Substitutions in a minibinder modelled against a bacterial thioesterase domain-containing protein

A tyrosine projecting from a helix beside an exposed β-strand marked the binding site on the target, a bacterial thioesterase domain-containing protein.

Target sequence: MPEFKFSIPMKVRIDDLNYGNHVGYQIYLVYFQQARIAYLAQFGFSEMNINGYGMIISEANCRYKQELFFGDDIIIECRVSELKSKLFIMDYRIMKAAKICALGFTANMCFDYSKKRAVSLPHDFIRLIQEFEGIENK

Starting minibinder, 65 residues: SITLRQVGPLSDSSIERQLVPAELYNEETGEWKKLYLYWYRENGRWKVKMLNEEEAEVIRKEMES

A model of the two together, with the target as the first chain:
Amino acid sequence: MPEFKFSIPMKVRIDDLNYGNHVGYQIYLVYFQQARIAYLAQFGFSEMNINGYGMIISEANCRYKQELFFGDDIIIECRVSELKSKLFIMDYRIMKAAKICALGFTANMCFDYSKKRAVSLPHDFIRLIQEFEGIENK
Amino acid sequence: SITLRQVGPLSDSSIERQLVPAELYNEETGEWKKLYLYWYRENGRWKVKMLNEEEAEVIRKEMES
């Protein structure tokens, strides 16, 4: 089981539901985003400012294990599992009590919006993530 | 189980809305279908809708204006 050091709690809202009265598949990606934003904020970063750069997400993936319903109390766990020269992979896990409800990942890059190109991950970003997660740069 | 995969980049900095291709895959049946995720900001929050091709085309044309 992957180790997650960071998480946020949340309660499923009525607006999150589809016609089948459970959380829509696409909404889980919003839950991942909320956890990612909170994760970055630990270090004083945001999705618009990682040492002066923004970020883009080149891929997002969610594997659904259990449905979520209005009023459910869930925990959204996330971590950085890989650091590469321009890319960092974040893993996510959504828990309801002791049950895994979803597993996923995003492939993320730092991005220079003025030059419209991906850039190498800033050294300070890498250092802080390595210290927090206990991982090596690949 | 069901897997949703968003294909292609999502830019977060200066955009108010973005249309991104995606796929749903059913591992038990081997079936997949193409769809689109429409991301937009509303009242300071990101929101997302799942759209079919016809719905995506309507949004795409609106974004061109």
């Amino acid at each position: 089981m992957p180790e997650f050091k960071f998480s946020i709690p949340m309660k499923v809202r009525i607006d999150d539901l589809n016609y089948g009265n459970h959380v829509g598949y696409q909404i889980y990606l919003v839950y991942f985003q909320q956890a990612r934003i909170a994760y970055l904020a630990q270090f004083g970063f945001s999705e618009m400012n990682i040492n002066g750069y923004g970020m883009i997400i080149s891929e997002a993936n969610c594997r659904y294990k259990q449905e979520l319903f209005f009023g459910d109390d869930i925990i959204i766990e996330c971590r950085v599992s890989e650091l590469k020269s321009k890319l960092f992979i974040m893993d996510y896990r959504i828990m309801k009590a002791a049950k895994i409800c979803a597993l996923g990942f995003t492939a993320n890059m730092c991005f220079d919006y003025s030059k419209k190109r991906a850039v190498s991950l800033p050294h300070d970003f890498i250092r802080l993530i390595q210290e927090f997660e206990g991982i090596e740069n690949k | 189980s069901i897997t949703l995969r968003q294909v292609g980049p999502l830019s977060d900095s200066s955009i108010e809305r973005q249309l991104v291709p995606a796929e749903l895959y059913n591992e038990e049946t081997g079936e997949w279908k193409k769809l689109y995720l429409y991301w937009y900001r509303e009242n300071g929050r990101w929101k997302v809708k799942m759209l079919n091709e016809e719905e995506a085309e309507v949004i795409r044309k609106e974004m061109e204006s």

The binder's first strand and the following loop paired with target residues Ile57 to Tyr64 through backbone hydrogen bonds. The rest of its sheet faced the target helix bearing that tyrosine, Tyr25, along with Gln26, Leu29, Val30 and Gln33. All structures and outcomes were computed, and none was tested by experiment. Each candidate was compared with its parent, the best design up to that point.

(1) Binder serine 13 was changed to alanine and tryptophan 46 to leucine. The loop serine had grazed target Met48 and Tyr113, while the tryptophan, on the fourth strand, had rested on target Gln33. The candidate ranked higher and became the parent. Ala13 made no steady contact and Leu46 only brushed Gln33, although binder Met50 now reached target Tyr25. The bulky indole was evidently dispensable, but the contacts did not clearly explain the gain.

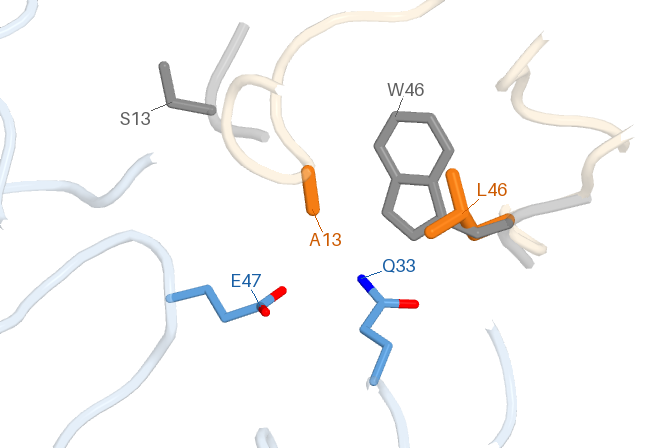
Serine 13 to alanine and tryptophan 46 to leucine near target Gln33 and Glu47, with the old binder laid onto the new pose (old side chains gray, new orange, target blue). The close-ups each come from a single predicted structure, whose polar contacts are dashed; the discussion ignores those that don't recur across predictions.

(2) Binder leucine 4 became alanine and serine 14 became asparagine. The leucine, on the first strand, had packed against target Tyr25, Leu29 and Tyr64 and shared a backbone hydrogen bond with Cys62; the loop serine had skimmed target Met48. A large predicted loss followed, and the parent was kept. No reliable binding arrangement emerged, plausibly because a methyl group could not fill the leucine's hydrophobic niche.

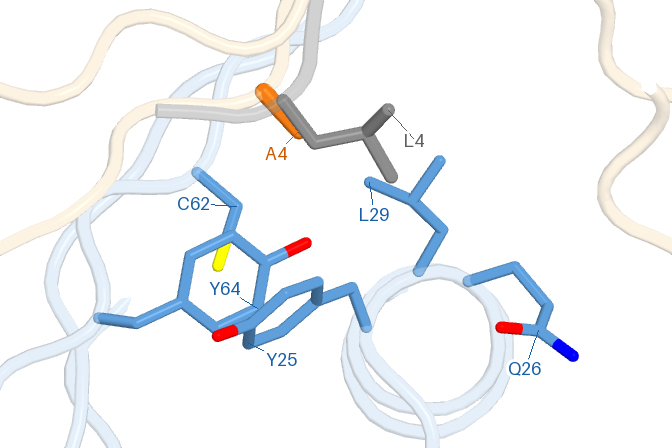
Leucine 4 to alanine, with target Tyr25, Leu29 and Tyr64.

(3) Binder leucine 4, again seated among target Tyr25, Leu29 and Tyr64, was changed to isoleucine, and serine 11, a loop residue lying against target Tyr113, to proline. This candidate ranked far lower. Ile4 kept the backbone bond and touched target Cys62 and Tyr64 but missed Tyr25 and Leu29, while Pro11 left Tyr113. Binder Gln6 and Met50 also lost packing. Branching nearer the backbone may have shortened the reach of residue 4, though the proline could share the blame.

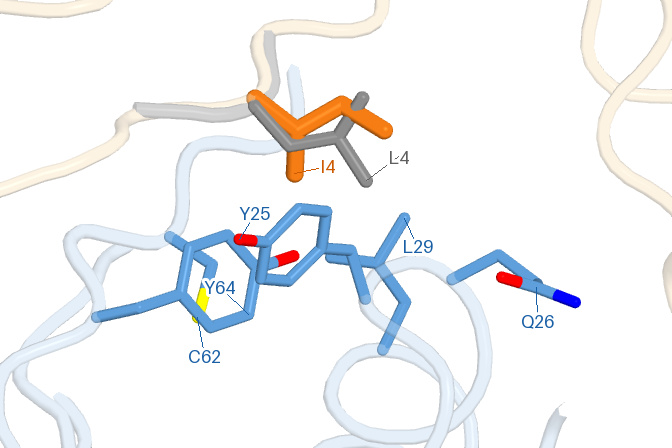
Leucine 4 to isoleucine, with target Tyr25, Leu29, Cys62 and Tyr64.

(4) Binder leucine 4 was changed to glutamine and proline 9 to aspartate. The leucine had occupied its hydrophobic niche, and the loop proline had only lightly touched target Ile57 and Ser58. The predicted loss was large. The binder could not be placed with confidence, perhaps because a polar amide was poorly suited to burial among aromatic and aliphatic groups.

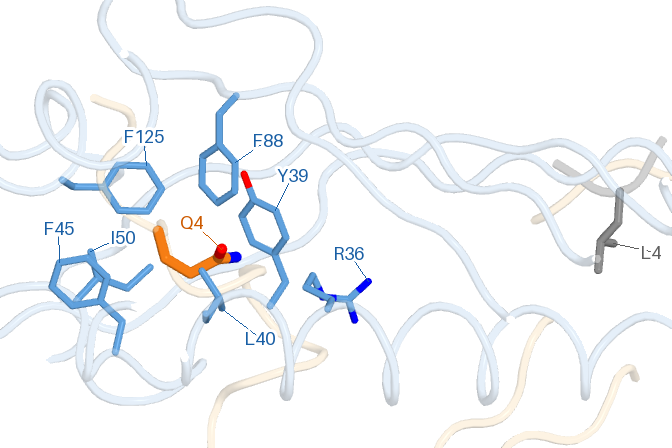
Leucine 4 to glutamine, with the variant laid onto the earlier design's pose and target Arg36, Tyr39, Leu40 and Phe45 among the residues drawn.

(5) Binder glutamine 6 became methionine and serine 11 became aspartate. The glutamine, on the first strand, had packed and backbone-paired with target Ala60, and the serine had leaned on target Tyr113. The pair gave a predicted gain and was carried forward. Met6 kept the Ala60 contacts, while Asp11 hydrogen-bonded to Tyr113 and packed against it and target Ile56. Binder Gly8 gained a backbone bond to target Ser58 and binder Ala13 met target Glu47, although binder Met50 left Tyr25. A carboxylate accepts hydrogen bonds well and may have steadied the loop.

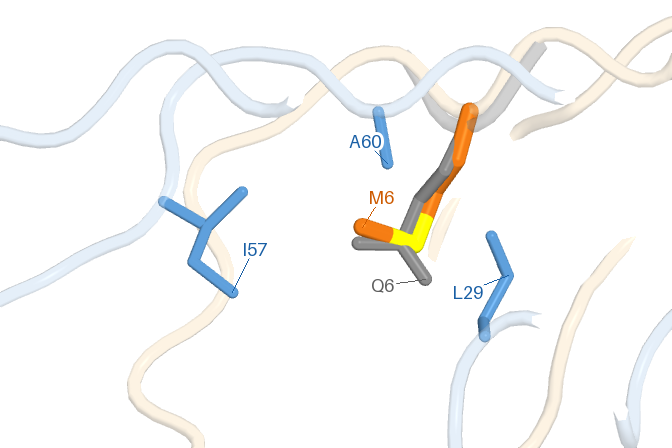
Glutamine 6 to methionine, with target Leu29, Ile57 and Ala60.

(6) Binder leucine 4 was changed to isoleucine and leucine 46 to methionine. The former had touched target Tyr25, Leu29 and Tyr64; the latter had just reached target Val30 and Gln33. The candidate ranked lower. Met46 packed on Gln33, binder Asp12 formed a backbone hydrogen bond to it, and binder Met50 regained Tyr25. Ile4 reached Leu29, Cys62 and Tyr64 but again missed Tyr25, a shortfall that the added contacts apparently did not offset.

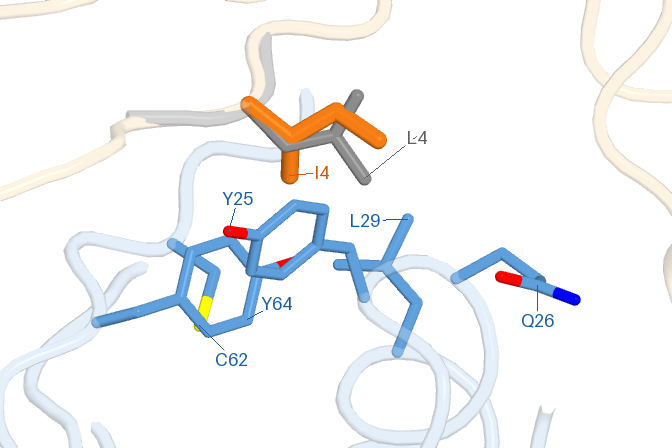
Leucine 4 to isoleucine, beside target Tyr25, Leu29, Cys62 and Tyr64.

(7) Binder valine 7 became leucine and isoleucine 59 became lysine. The valine, on the first strand, had grazed target Ser58, and the isoleucine, in the binder's helix, had made no lasting contact. The ranking was essentially unchanged, so the parent stayed. Leu7 still only grazed Ser58 and Lys59 remained clear of the target, as expected of peripheral side chains.

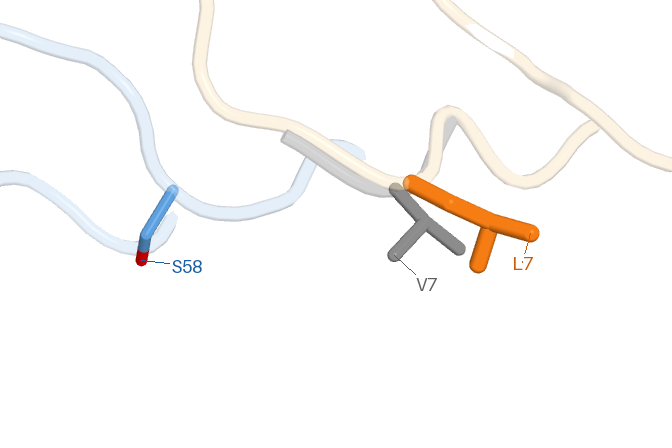
Valine 7 to leucine, with target Ser58.

(8) Binder isoleucine 2 was changed to glycine and lysine 49 to glutamine. The isoleucine had covered target Tyr25 and Tyr64 at the start of the first strand, and the lysine, on the fourth, had brushed target Gln26. The result was a predicted loss. Gly2 kept the backbone bond to Tyr64 but packed on neither ring, and Gln49 remained marginal. Binder Leu4 and Asp12 picked up target Gln26 and Gln33, respectively. Lost hydrophobic cover and a more flexible strand were the likely costs.

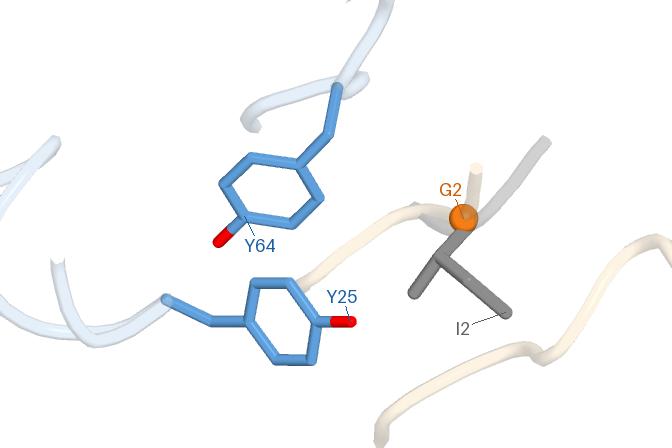
Isoleucine 2 to glycine, with target Tyr25 and Tyr64.

(9) In the binder's loop, leucine 10 became phenylalanine and aspartate 12 became proline. Both had packed on target Ile57, with which the leucine also backbone-paired. The aspartate had formed a salt bridge with target Arg36 but lay near the like-charged Glu47. This candidate ranked higher and replaced the parent. Phe10 kept the Ile57 contacts. Pro12 packed on target Glu47, Met55 and Ile57, its backbone hydrogen-bonding to Gln33, and binder Arg5 packed on target Glu59. Less repulsion and a stiffer loop may have outweighed the lost salt bridge, although neither substitution was tested alone.

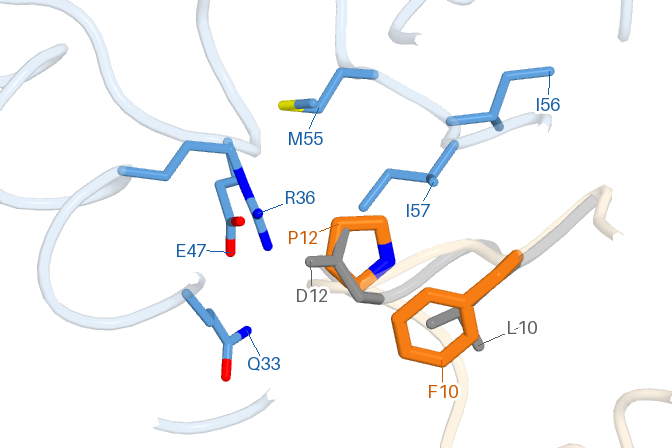
Aspartate 12 to proline and leucine 10 to phenylalanine, with target Gln33, Arg36, Glu47, Met55 and Ile57.

(10) Binder methionine 6 was returned to glutamine and alanine 13 to serine. In this parent the methionine had packed on target Leu29 and Ala60, and the alanine on target Glu47 and Met48. No appreciable change was predicted, and the parent was retained. Gln6 kept only its backbone bond to Ala60, while Ser13 matched the alanine's contacts. Backbone pairing seemed to matter more than the side chain at position 6.

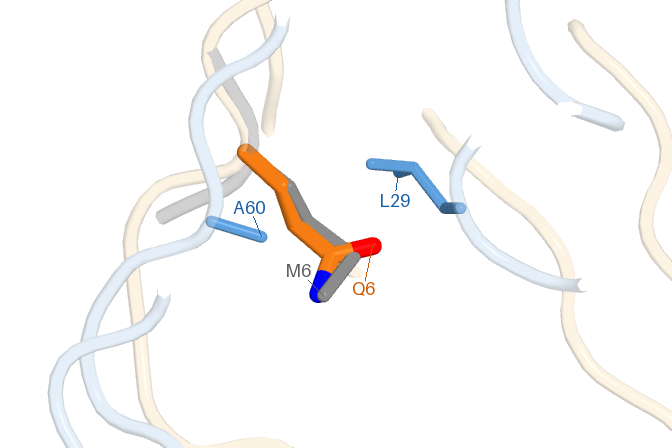
Methionine 6 to glutamine, with target Leu29 and Ala60.

(11) Binder leucine 4 was changed to glutamate and leucine 37 to glutamine. The first had nestled among target Tyr25, Leu29 and Tyr64; the second, on the third strand, had skirted target Gln26 and Leu29. The ranking fell sharply. No dependable complex was modelled, probably reflecting the cost of burying a charge in a hydrophobic niche.

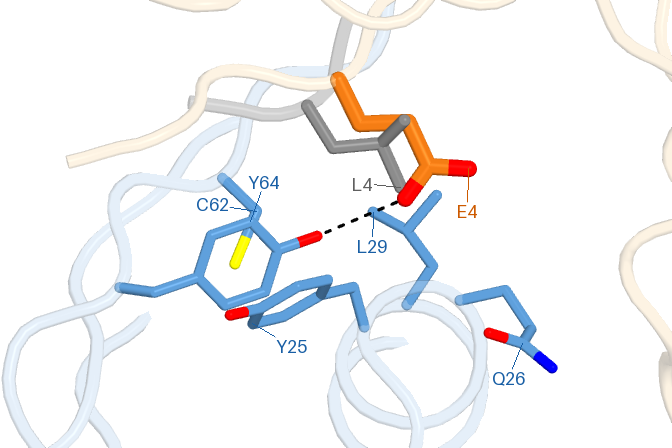
Leucine 4 to glutamate, with target Tyr25, Leu29 and Tyr64.

(12) Binder arginine 5 became tryptophan and valine 48 became methionine. The arginine, on the first strand, had formed a salt bridge with target Glu59, and the valine, on the fourth, had rested on target Gln26. The candidate suffered a large predicted loss. The tryptophan packed on target Glu59, Asn61 and Phe105, and the methionine on target Gln26, Leu29 and Val30, adding a backbone hydrogen bond to Gln26. However, the salt bridge vanished and binder Leu4 left Tyr25, suggesting that extra bulk had displaced more useful contacts.

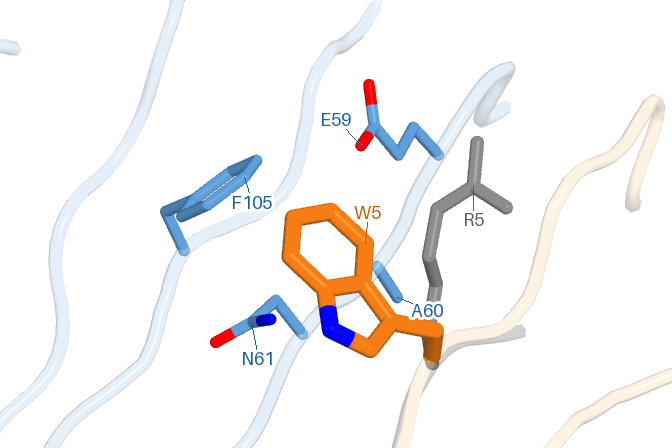
Arginine 5 to tryptophan, with target Glu59, Asn61 and Phe105.

(13) Binder phenylalanine 10, which lay on target Ile57, was changed to leucine, and leucine 24, which met target Tyr25 from the second strand, to phenylalanine. The candidate ranked lower. Both positions kept their partners, but binder Ile2 and Leu4 lost Tyr25, and binder Ser14 lost a hydrogen bond to target Tyr113. The ring at position 24 may have crowded its neighbors away from Tyr25.

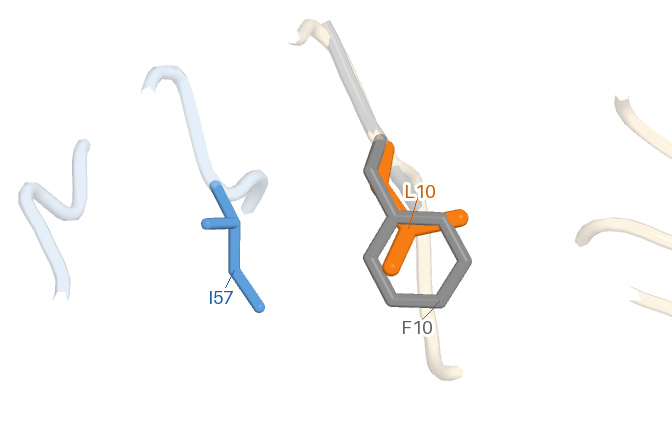
Phenylalanine 10 to leucine, with target Ile57.

(14) Binder leucine 4 became tyrosine and arginine 5 became phenylalanine. These neighbors had supplied the packing on target Tyr25, Leu29 and Tyr64 and the salt bridge to target Glu59. The predicted loss was large. Tyr4 made backbone hydrogen bonds with target Asn61 and Cys62 but packed only on Tyr64. Phe5 scarcely touched the target strand, and binder Pro12 left target Glu47. Poor fit and the missing charge pair probably both contributed.

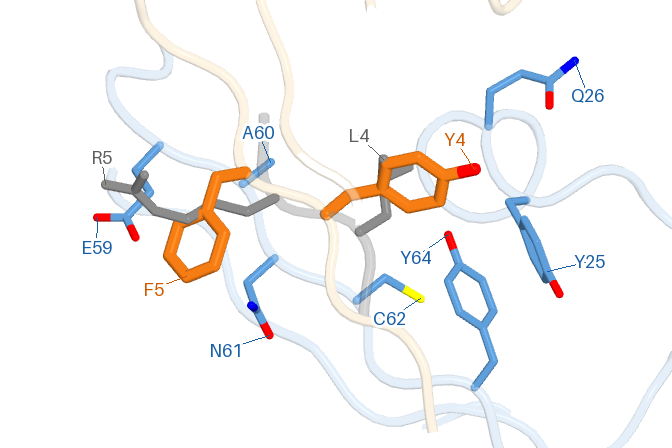
Leucine 4 to tyrosine and arginine 5 to phenylalanine, with target Tyr25, Glu59, Asn61, Cys62 and Tyr64.

(15) Binder leucine 4, in its niche beside target Tyr25, was changed to phenylalanine, and phenylalanine 10, against target Ile57, to tyrosine. This candidate ranked far below the parent. Tyr10 preserved the Ile57 contacts. Phe4 retained target Leu29 and Tyr64 but not Tyr25, and binder Arg5 stopped packing on target Glu59. A flat ring apparently fitted the niche less well than leucine's forked side chain.

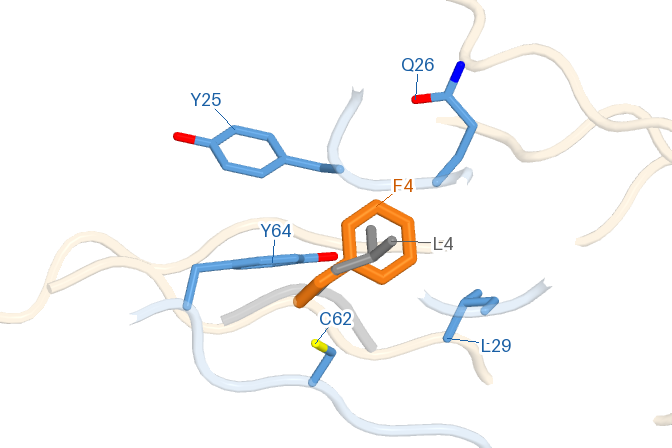
Leucine 4 to phenylalanine, with target Tyr25, Leu29 and Tyr64.

(16) Binder proline 12 and leucine 24 were both changed to phenylalanine. The proline had contacted target Gln33, Glu47, Met55 and Ile57, and the leucine target Tyr25. A predicted loss resulted. Phe12 packed on Gln33, Arg36 and Ile57, giving up Glu47, Met55 and the backbone hydrogen bond. Phe24 stayed on Tyr25, but binder Leu4 left it and binder Ser14 lost its bond to target Tyr113. Both losses had also occurred in candidate 13, casting suspicion on Phe24.

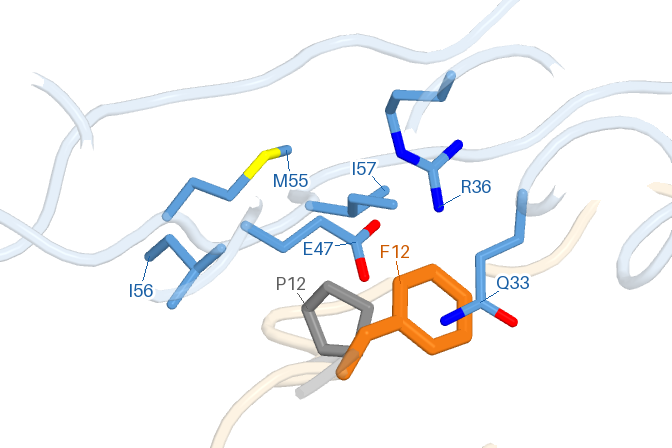
Proline 12 to phenylalanine, with target Gln33, Arg36, Glu47, Met55 and Ile57.

(17) Binder proline 9 became glutamine and arginine 45 became asparagine. The proline had brushed target Ile56 and Ile57, and the arginine, on the fourth strand, had sat near the like-charged target Arg13. The candidate ranked lower. Gln9 packed on Ile56 and Asn45 stayed off the target, but binder Ser14 lost its bond to target Tyr113. A looser loop may have cost more than relieving the repulsion gained.

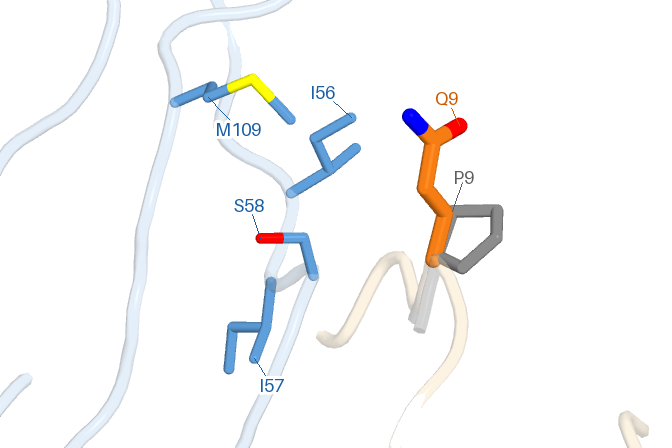
Proline 9 to glutamine, with target Ile56, Ile57 and Ser58.

(18) Binder leucine 4 was changed to phenylalanine and arginine 45 to lysine. The leucine had touched target Tyr25, Leu29 and Tyr64, and the arginine had neighbored target Arg13. The outcome was a predicted loss. Lys45 made no steady contact, Phe4 again missed Tyr25, and binder Ser14 lost its bond to target Tyr113. The ring probably fitted poorly, though the contacts did not explain why the loss was smaller than in candidate 15.

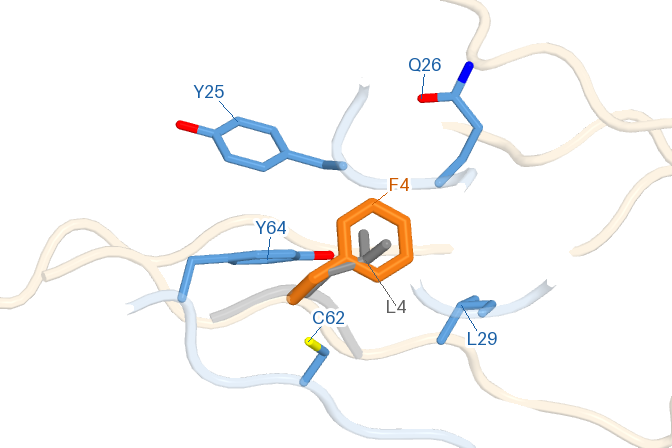
Leucine 4 to phenylalanine, beside target Tyr25, Leu29 and Tyr64.

(19) Binder proline 12 became leucine and methionine 50 became glutamine. The proline had engaged target Gln33, Glu47, Met55 and Ile57, and the methionine, on the fourth strand, had covered target Tyr25 and Gln26. The candidate ranked lower. Leu12 kept only Ile57. Gln50 packed against and hydrogen-bonded to Gln26, but both it and binder Leu4 lost Tyr25. One new polar contact apparently could not replace the packing lost at both sites.

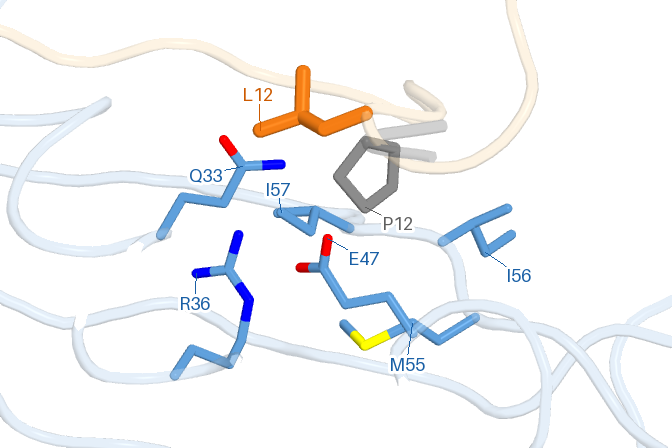
Proline 12 to leucine, with target Gln33, Glu47, Met55 and Ile57.

Candidate 9 was the best design overall and ranked far higher than the start, with a confidently predicted interface. It carried the binder substitutions Met6, Phe10, Asp11, Pro12, Ala13 and Leu46.

Final sequence: SITLRMVGPFDPASIERQLVPAELYNEETGEWKKLYLYWYRENGRLKVKMLNEEEAEVIRKEMES

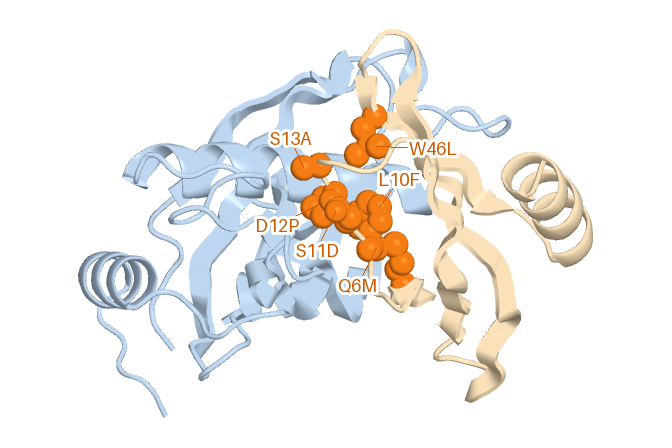
The final complex, with the target pale blue, the binder pale orange and side chains differing from the start as orange spheres.

Because substitutions came in pairs, individual preferences remained inferences. The predictions favored a binder whose backbone paired with target Tyr64, Cys62, Ala60, Ser58 and Ile57 through positions 2, 4, 6, 8 and 10. Leucine at binder position 4 was the clearest preference: every candidate with a smaller, polar, charged, β-branched or aromatic residue there ranked lower. Aliphatic side chains at binder positions 2, 24 and 50 completed the cover over target Tyr25, and arginine at position 5 complemented target Glu59. In the binder's loop, the predictions favored proline at 9 and 12, phenylalanine at 10, and hydrogen bonds from Asp11 and Ser14 to target Tyr113. Positions 6, 7, 13 and 59 tolerated the alternatives tried. They disfavored glycine at 2, aromatic rings at 5, 12 or 24, and changes that separated binder Leu4 from target Tyr25, even when new contacts formed elsewhere.